The surface that this binder covers is largely hydrophobic, a patchwork of loops, strand residues and helix faces with a few charged side chains among them. It belongs to a bacterial coenzyme Q-binding protein COQ10 START domain-containing protein. Every structure described here is computed, and every conclusion about binding is a prediction rather than a measurement.

The target sequence is: MGPFFRFFLALPCLLFQYTPPNIPDRRPTMAGASREETYDVPAEKYYAAVTDYNNYTKILPEVQSIHVKNKTETTASIEYTVTIIKSFKYTLKMTQKKPTLVSWDLEDGGLFKKNSGSWTITPVGENQCKVSYNIDLDLKIFAPKSVTNALVAVNLPKMMQQFADHAKTL

The binder, a helical miniprotein of 65 residues, starts as: MTPIEVVEMTQEITRGMRRELRRKIAESSSKADLKDLRKKLDIAEILLAMLKRLRAKLEEMAAQQ

The predicted pose of the binder on its target:
């Protein structure tokens, strides 16, 4: 009873306890969810997976369709159709700096007041990369920030691994 | 508060919002207001579905401790 119960209760506290106040070169803390993980794929392949927008329907289970608009070498507008209990659409404007950065902001979205974030992909030698993902979501109706962060955070490990798995196929 | 208790509180708040939105929709005669109110109602329904899934996952994690 004791050690497993303690572990569950400590997870939210550990998240706050492990937000370091003195991380150099980090931007000010964004109000959102984040995760960093190292994968056994080259940075170029992870970047290719993250920018493989038309295959997101295969990578992300709740994405029903993707429509890529106005694609250039460094930008794209990506319209998502997502189904949970209903279908809804939103469009993110992607900014790309190959192979290290993909960032976005909300271009249009019926349910979101804010949807912004980034993938930062740092080479670790020849066959590995460190991937940092962050996202800040606000809905057009009220929800506590801790709840919106939790809704995203519980899925980050699986999502980031799915992109790593996809990257290995490219 | 525990993460499950925060989710439960958010469910109650969102159910209250859903009731208020349904009432406003029933009372409104403005076409523009109805479009906005229906979008917010959809968001509330989606949030409730997501909260149900999150609560179930948190309860599952607690039961496996």
């Amino acid at each position: 009873m004791g050690p497993f119960f303690r572990f569950f209760l400590a997870l939210p506290c550990l998240l706050f306890q492990y937000t370091p106040p003195n991380i150099p070169d980090r931007r000010p803390t964004m109000a959102g969810a984040s995760r960093e993980e190292t994968y056994d794929v080259p940075a170029e392949k992870y970047y290719a997976a993250v920018t493989d927008y038309n295959n997101y329907t295969k990578i992300l289970p709740e994405v029903q369709s993707i429509h890529v608009k106005n694609k250039t070498e460094t930008t794209a507008s990506i319209e998502y159709t997502v189904t949970i209990i209903k279908s809804f659409k939103y469009t993110l404007k992607m900014t790309q700096k190959k192979p290290t950065l993909v960032s976005w902001d909300l271009e249009d979205g019926g349910l979101f007041k804010k949807n912004s974030g980034s993938w930062t992909i740092t080479p670790v030698g020849e066959n590995q990369c460190k991937v940092s993902y962050n996202i800040d979501l606000d809905l057009k109706i009220f929800a506590p920030k801790s709840v919106t962060n939790a809704l995203v955070a519980v899925n980050l490990p699986k999502m980031m691994q799915q992109f790593a798995d996809h990257a290995k196929t490219l | 508060m525990t993460p499950i208790e925060v989710v439960e509180m958010t469910q109650e708040i969102t159910r209250g919002m859903r009731r208020e939105l349904r009432r406003k929709i029933a009372e409104s005669s403005s076409k523009a207001d109805l479009k906005d109110l229906r979008k917010k109602l959809d968001i509330a329904e989606i949030l409730l579905a997501m909260l149900k899934r999150l609560r179930a996952k948190l309860e599952e994690m607690a039961a496996q401790q």

In the starting model, the binder's first helix lays T10, I13 and M17 against the target stretch from I141 to V147. Its second helix presents a nonpolar stripe made of I43, I46, L47, A49, M50 and L54, while binder D42 and R53 form salt bridges with target K86 and E62, respectively. Each candidate is made from, and compared with, the best design so far, called the parent sequence. Mutations are always in the binder.

The first candidate carries D42Q and A62L, both in the second helix. D42 pairs with target K86, while A62 has no lasting contact. The predicted effect is negative. The binder shifts, Q42 hydrogen-bonds to the backbone of target S87, and L62 finds no partner. A neutral amide may be a poor substitute for an acid beside a lysine, although the two mutations are not tested separately.

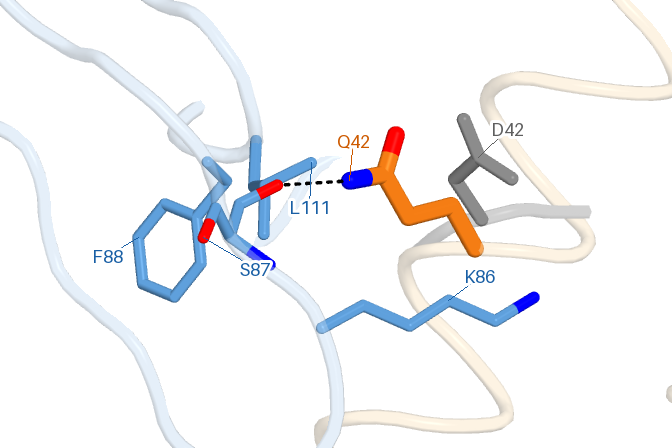
D42Q near target K86 and S87, with the old side chain in gray, the new one in orange and target residues in blue. Here and below, any dashes link polar atoms that lie close in one sampled model; a bond that most other predictions lack is treated as absent in the text.

Next come I4L and I43V. Binder I4 has no steady partner on the target, whereas I43 rests against target L111, K140 and I141. By the model, this candidate is less likely to bind. The pose moves, and V43 keeps target L111 and I141 but loses K140, while L4 stays out of contact. Valine is one carbon smaller and perhaps fills the space between these loops less well.

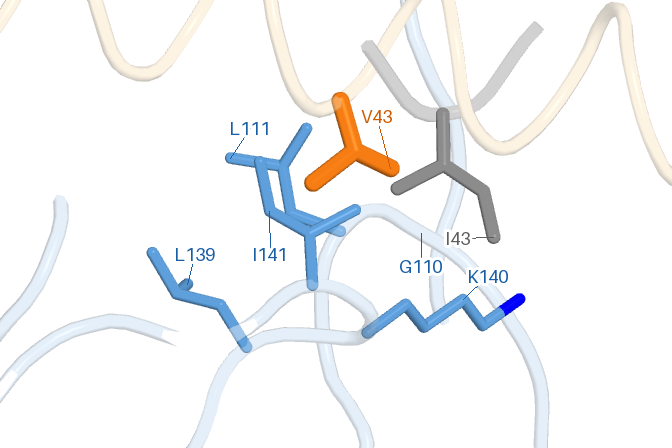
I43V among target L111, K140 and I141.

K40F puts an aromatic ring in place of a second-helix lysine that leans on target I141. Its predicted effect is negative. F40 still meets that isoleucine, while binder V6 gains target P144 and binder T10 trades target V147 for A143. These contacts do not explain the decline.

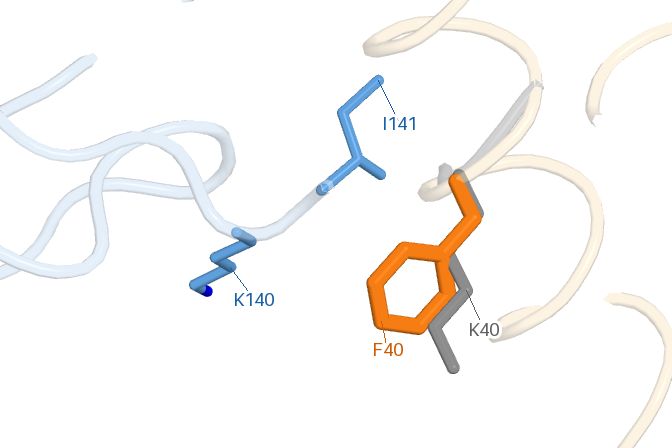
K40F beside target K140 and I141, with the old binder laid onto the new pose.

I46V and L51F alter the middle of the second helix, where I46 lies against target F88 and L51 only grazes target V147 and L151. The model finds this candidate far less likely to bind and cannot place it with confidence. Valine may leave a gap, or the new ring may crowd the target helix, but neither can be singled out.

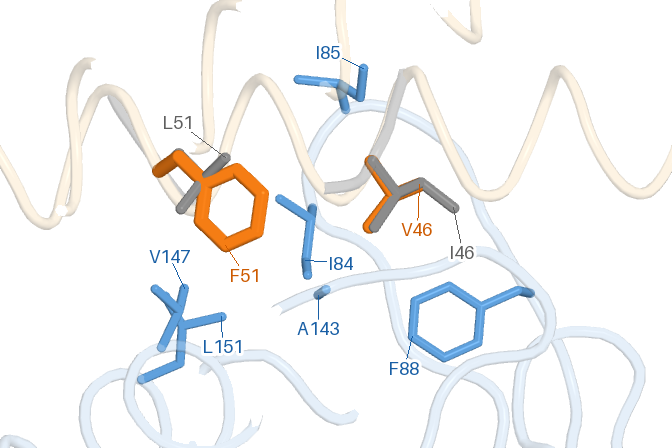
I46V and L51F laid onto the parent's pose, near target F88, V147 and L151.

M50I changes a single residue, a methionine lodged against target I84 and L151. The predicted effect is strongly negative, and no reliable pose emerges. Both side chains are hydrophobic, so shape is the likely issue: methionine is slender and flexible, while isoleucine branches close to the backbone.

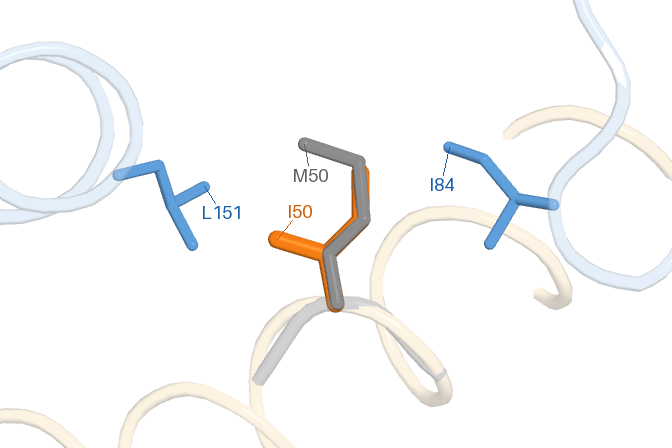
M50I laid onto the parent's pose, beside target I84 and L151.

I43Y and L47Y introduce tyrosines one helical turn apart. I43 touches target L111, K140 and I141, and L47 touches target L139 and I141. This candidate is more likely to bind, by the model, and becomes the parent sequence. In a shifted pose, Y43 lies on target G110 and L111 and hydrogen-bonds to the G110 backbone. Y47 spreads over target L139, I141, F142 and A143 and hydrogen-bonds to the F142 backbone. Among other adjustments, binder M50 moves from target L151 to F88, and binder T10 from target V147 to F142. The larger rings plausibly cover the loops more fully, though the credit belongs to the pair.

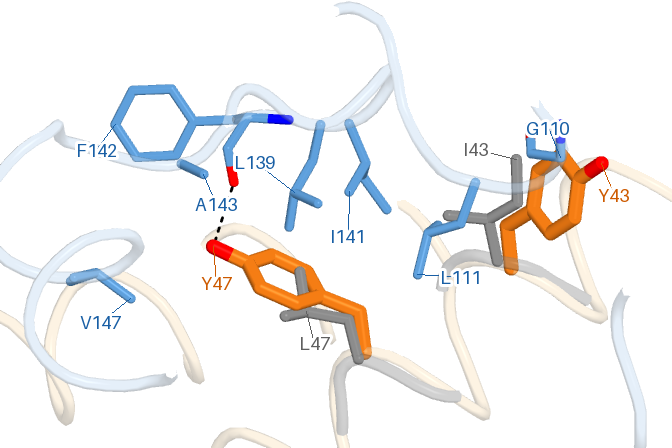
I43Y and L47Y with target G110, L111, L139, I141 and F142.

I46D places an acid where isoleucine now contacts target K86 and F88. The predicted effect is large and negative, leaving no trustworthy pose. Even with a lysine nearby, burying a charge against a phenylalanine probably costs too much, since aspartate must shed water and offers little nonpolar surface.

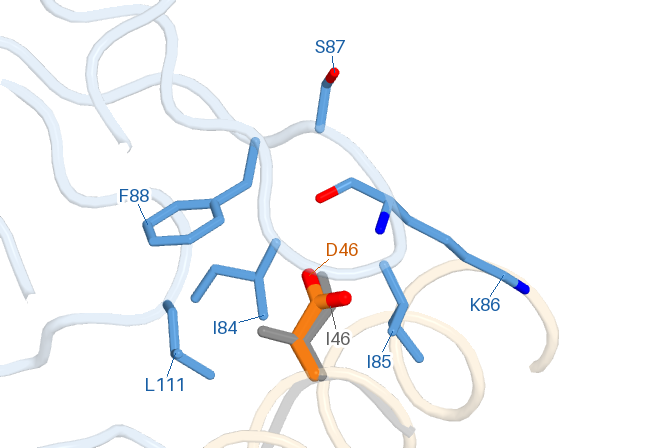
I46D laid onto the parent's pose, near target K86 and F88.

The next candidate combines E45R with A49G. In the parent sequence, E45 forms a salt bridge with target K86 and A49 sits on target I85. Binding becomes far less likely in the model. R45 merely brushes target I85, and G49 makes only glancing contact with target I84 and I85. Reversing the charge removes the salt bridge, and glycine both deletes a methyl group and tends to loosen helices, so either could be responsible.

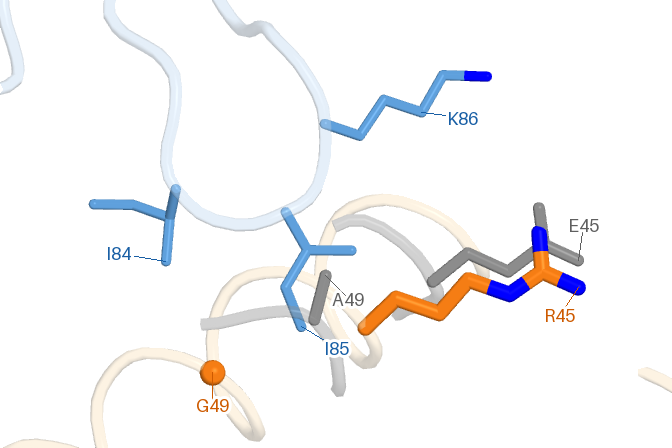
E45R and A49G facing target I84, I85 and K86.

E45K and Y47I replace that same partner of target K86 and the tyrosine spanning target L139, I141, F142 and A143. The predicted effect is strongly negative. The binder shifts, K45 only skims target I85, and I47 touches target L111, L139 and I141 without reaching F142 or A143. Both candidates with a positive charge at binder position 45 fare badly, which suggests a preference for the acid, but each carries a second mutation.

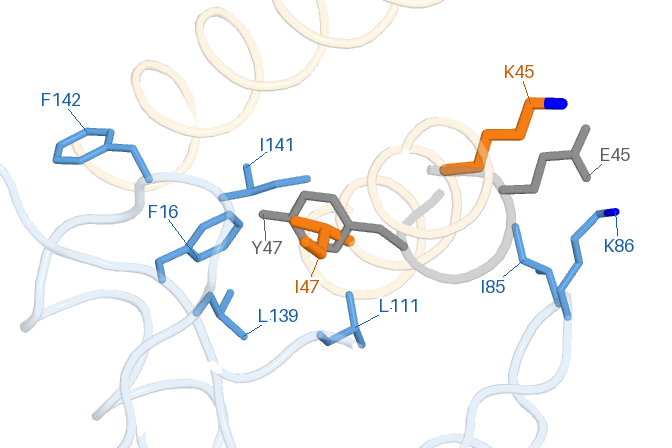
E45K and Y47I with target I85, K86, L111, L139 and I141.

Y43S and K57W shrink one second-helix side chain and enlarge another. Y43 engages target G110 and L111, and K57 rests on target V154. The model rates this candidate much less likely to bind and gives it no dependable placement. Serine is probably too short to do the tyrosine's job, though the bulky tryptophan may also interfere.

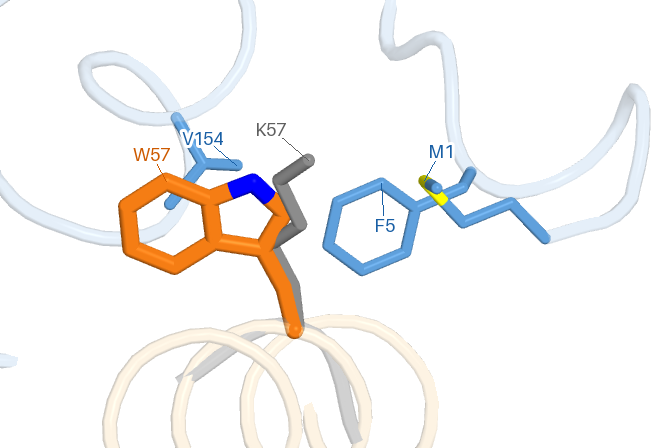
K57W laid onto the parent's pose, near target M1, F5 and V154.

I13H and M61S change one residue in each helix. I13 contacts target F142, and M61 just reaches target V154. The predicted effect is neutral, and the parent sequence stays. H13 still meets target F142, now joined by binder M9, while S61 has no steady contact. Histidine's flat ring may be an adequate neighbor for the phenylalanine.

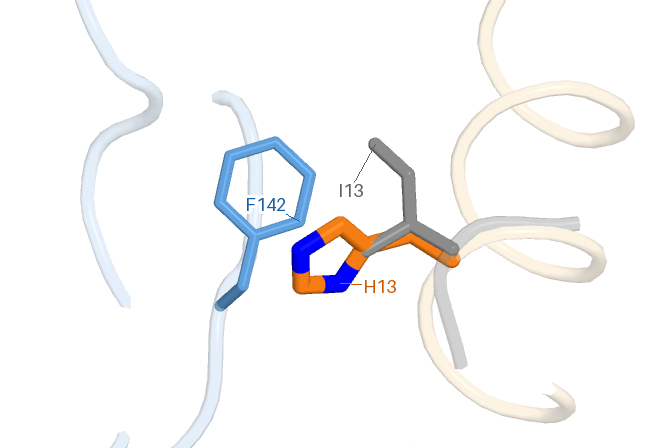
I13H beside target F142.

K57I swaps the lysine on target V154 for a branched hydrocarbon. By the model, binding is about as likely as before, and the mutation is not kept. I57 touches the same valine, which suggests that the lysine's carbon chain already supplies what this contact needs.

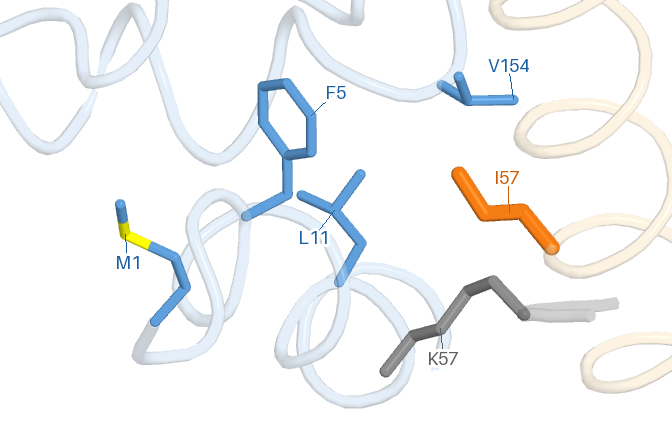
K57I with target F5, L11 and V154.

M17W enlarges a first-helix residue that lies against target I141. Here the predicted effect is negative. Tryptophan keeps that contact and adds no other, so its bulk seems to buy nothing, but the contacts leave the cause of the loss unclear.

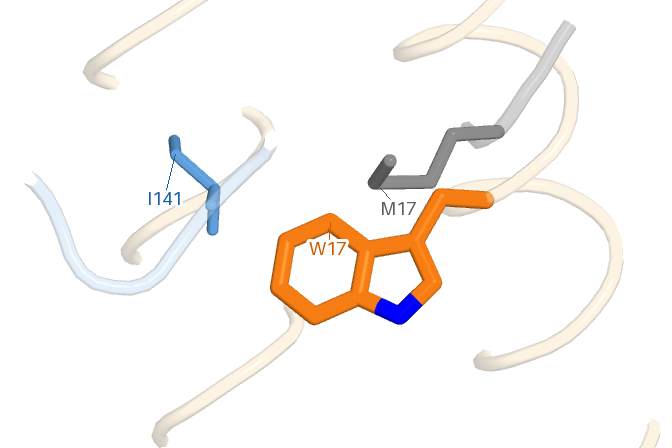
M17W next to target I141.

Y47F removes the hydroxyl from the tyrosine that covers target L139, I141, F142 and A143 and hydrogen-bonds to the F142 backbone. The predicted effect is positive, and F47 joins Y43 in the parent sequence. The pose shifts, with the ring keeping target L139, I141 and A143, while both it and binder T10 let go of target F142. The hydrogen bond thus appears dispensable. It may never have repaid the cost of taking a hydroxyl out of water into such a nonpolar spot.

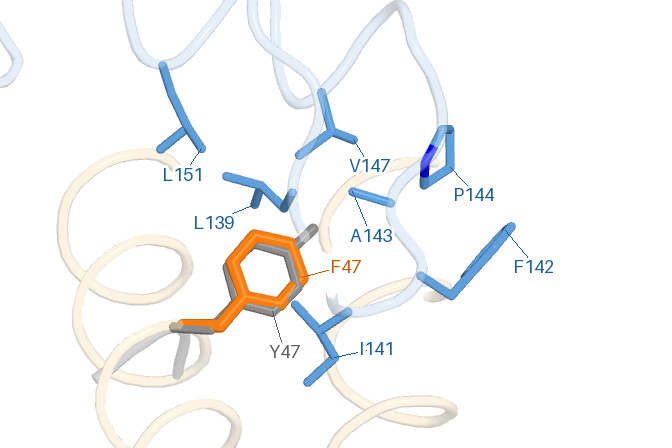
Y47F among target L139, I141, F142 and A143.

D42R and A49L both face one target loop, where D42 makes its salt bridge with target K86 and A49 contacts target I85. This candidate is far less likely to bind, according to the model, which settles on no convincing pose. Arginine could repel the lysine, and leucine could be too large for the space that alanine occupies.

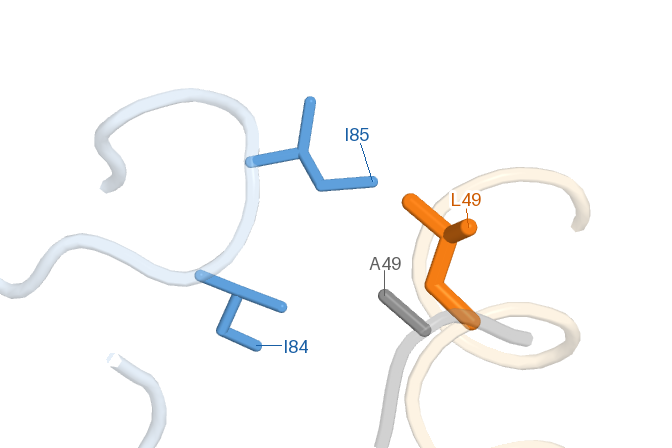
A49L beside target I84 and I85.

P3L and G16R fall in the first helix, at positions with no steady target contact. Their predicted effect is positive, and both are carried forward. L3 now reaches target S146 and A150, while R16 remains without a partner. Leucine plausibly extends the interface along the target helix, and replacing glycine may steady the binder's own helix, but their contributions cannot be separated.

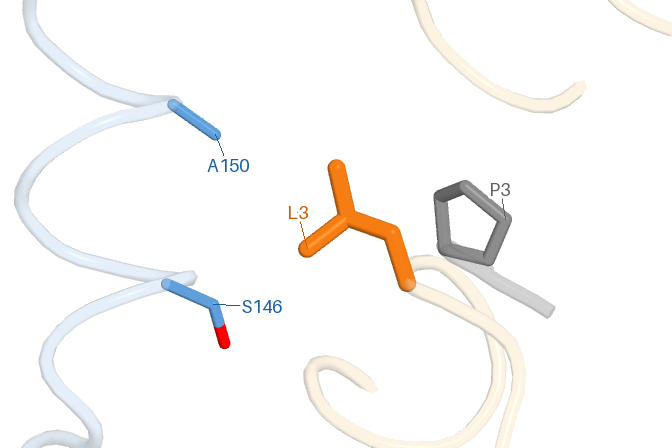
P3L near target S146 and A150.

That last candidate is the best overall. It differs from the start by P3L, G16R, I43Y and L47F, has a confidently predicted interface, and is far more likely to bind than the starting design, by the model.

Its sequence is: MTLIEVVEMTQEITRRMRRELRRKIAESSSKADLKDLRKKLDYAEIFLAMLKRLRAKLEEMAAQQ

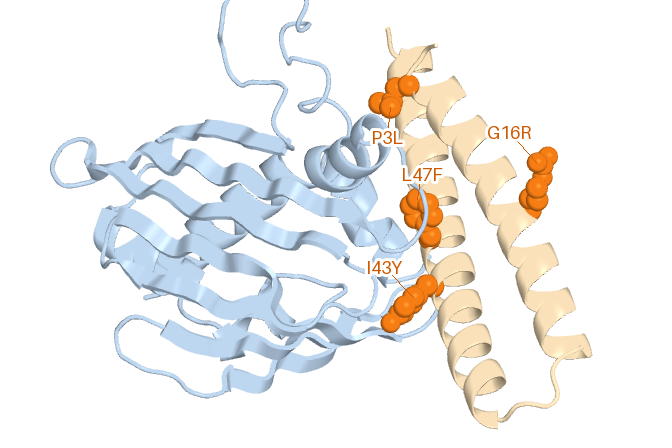
The final complex, with the target in pale blue, the binder in pale orange and the side chains changed from the start as orange spheres.

Against this target, the predictions favor an interface carried by the binder's second helix. They prefer aromatic rings at two positions: tyrosine at 43, reaching the backbone of target G110, and phenylalanine at 47, against target L139, I141 and A143. They also favor keeping isoleucine at 46 and flexible methionine at 50, both near target F88. Paired mutations suggest, less firmly, alanine at 49 against target I85 and acids at 42 and 45 near target K86. Binder L54, never varied, continues the nonpolar stripe, and the first helix adds contacts through V6, T10, I13 and M17, with leucine at 3 favored in company with arginine at 16.

Histidine at binder position 13 and isoleucine at 57 appear tolerated. The predictions argue against aspartate at 46, isoleucine at 50 and large rings at 17 or 40, and probably also against smaller side chains at 43 and positive charges facing target K86.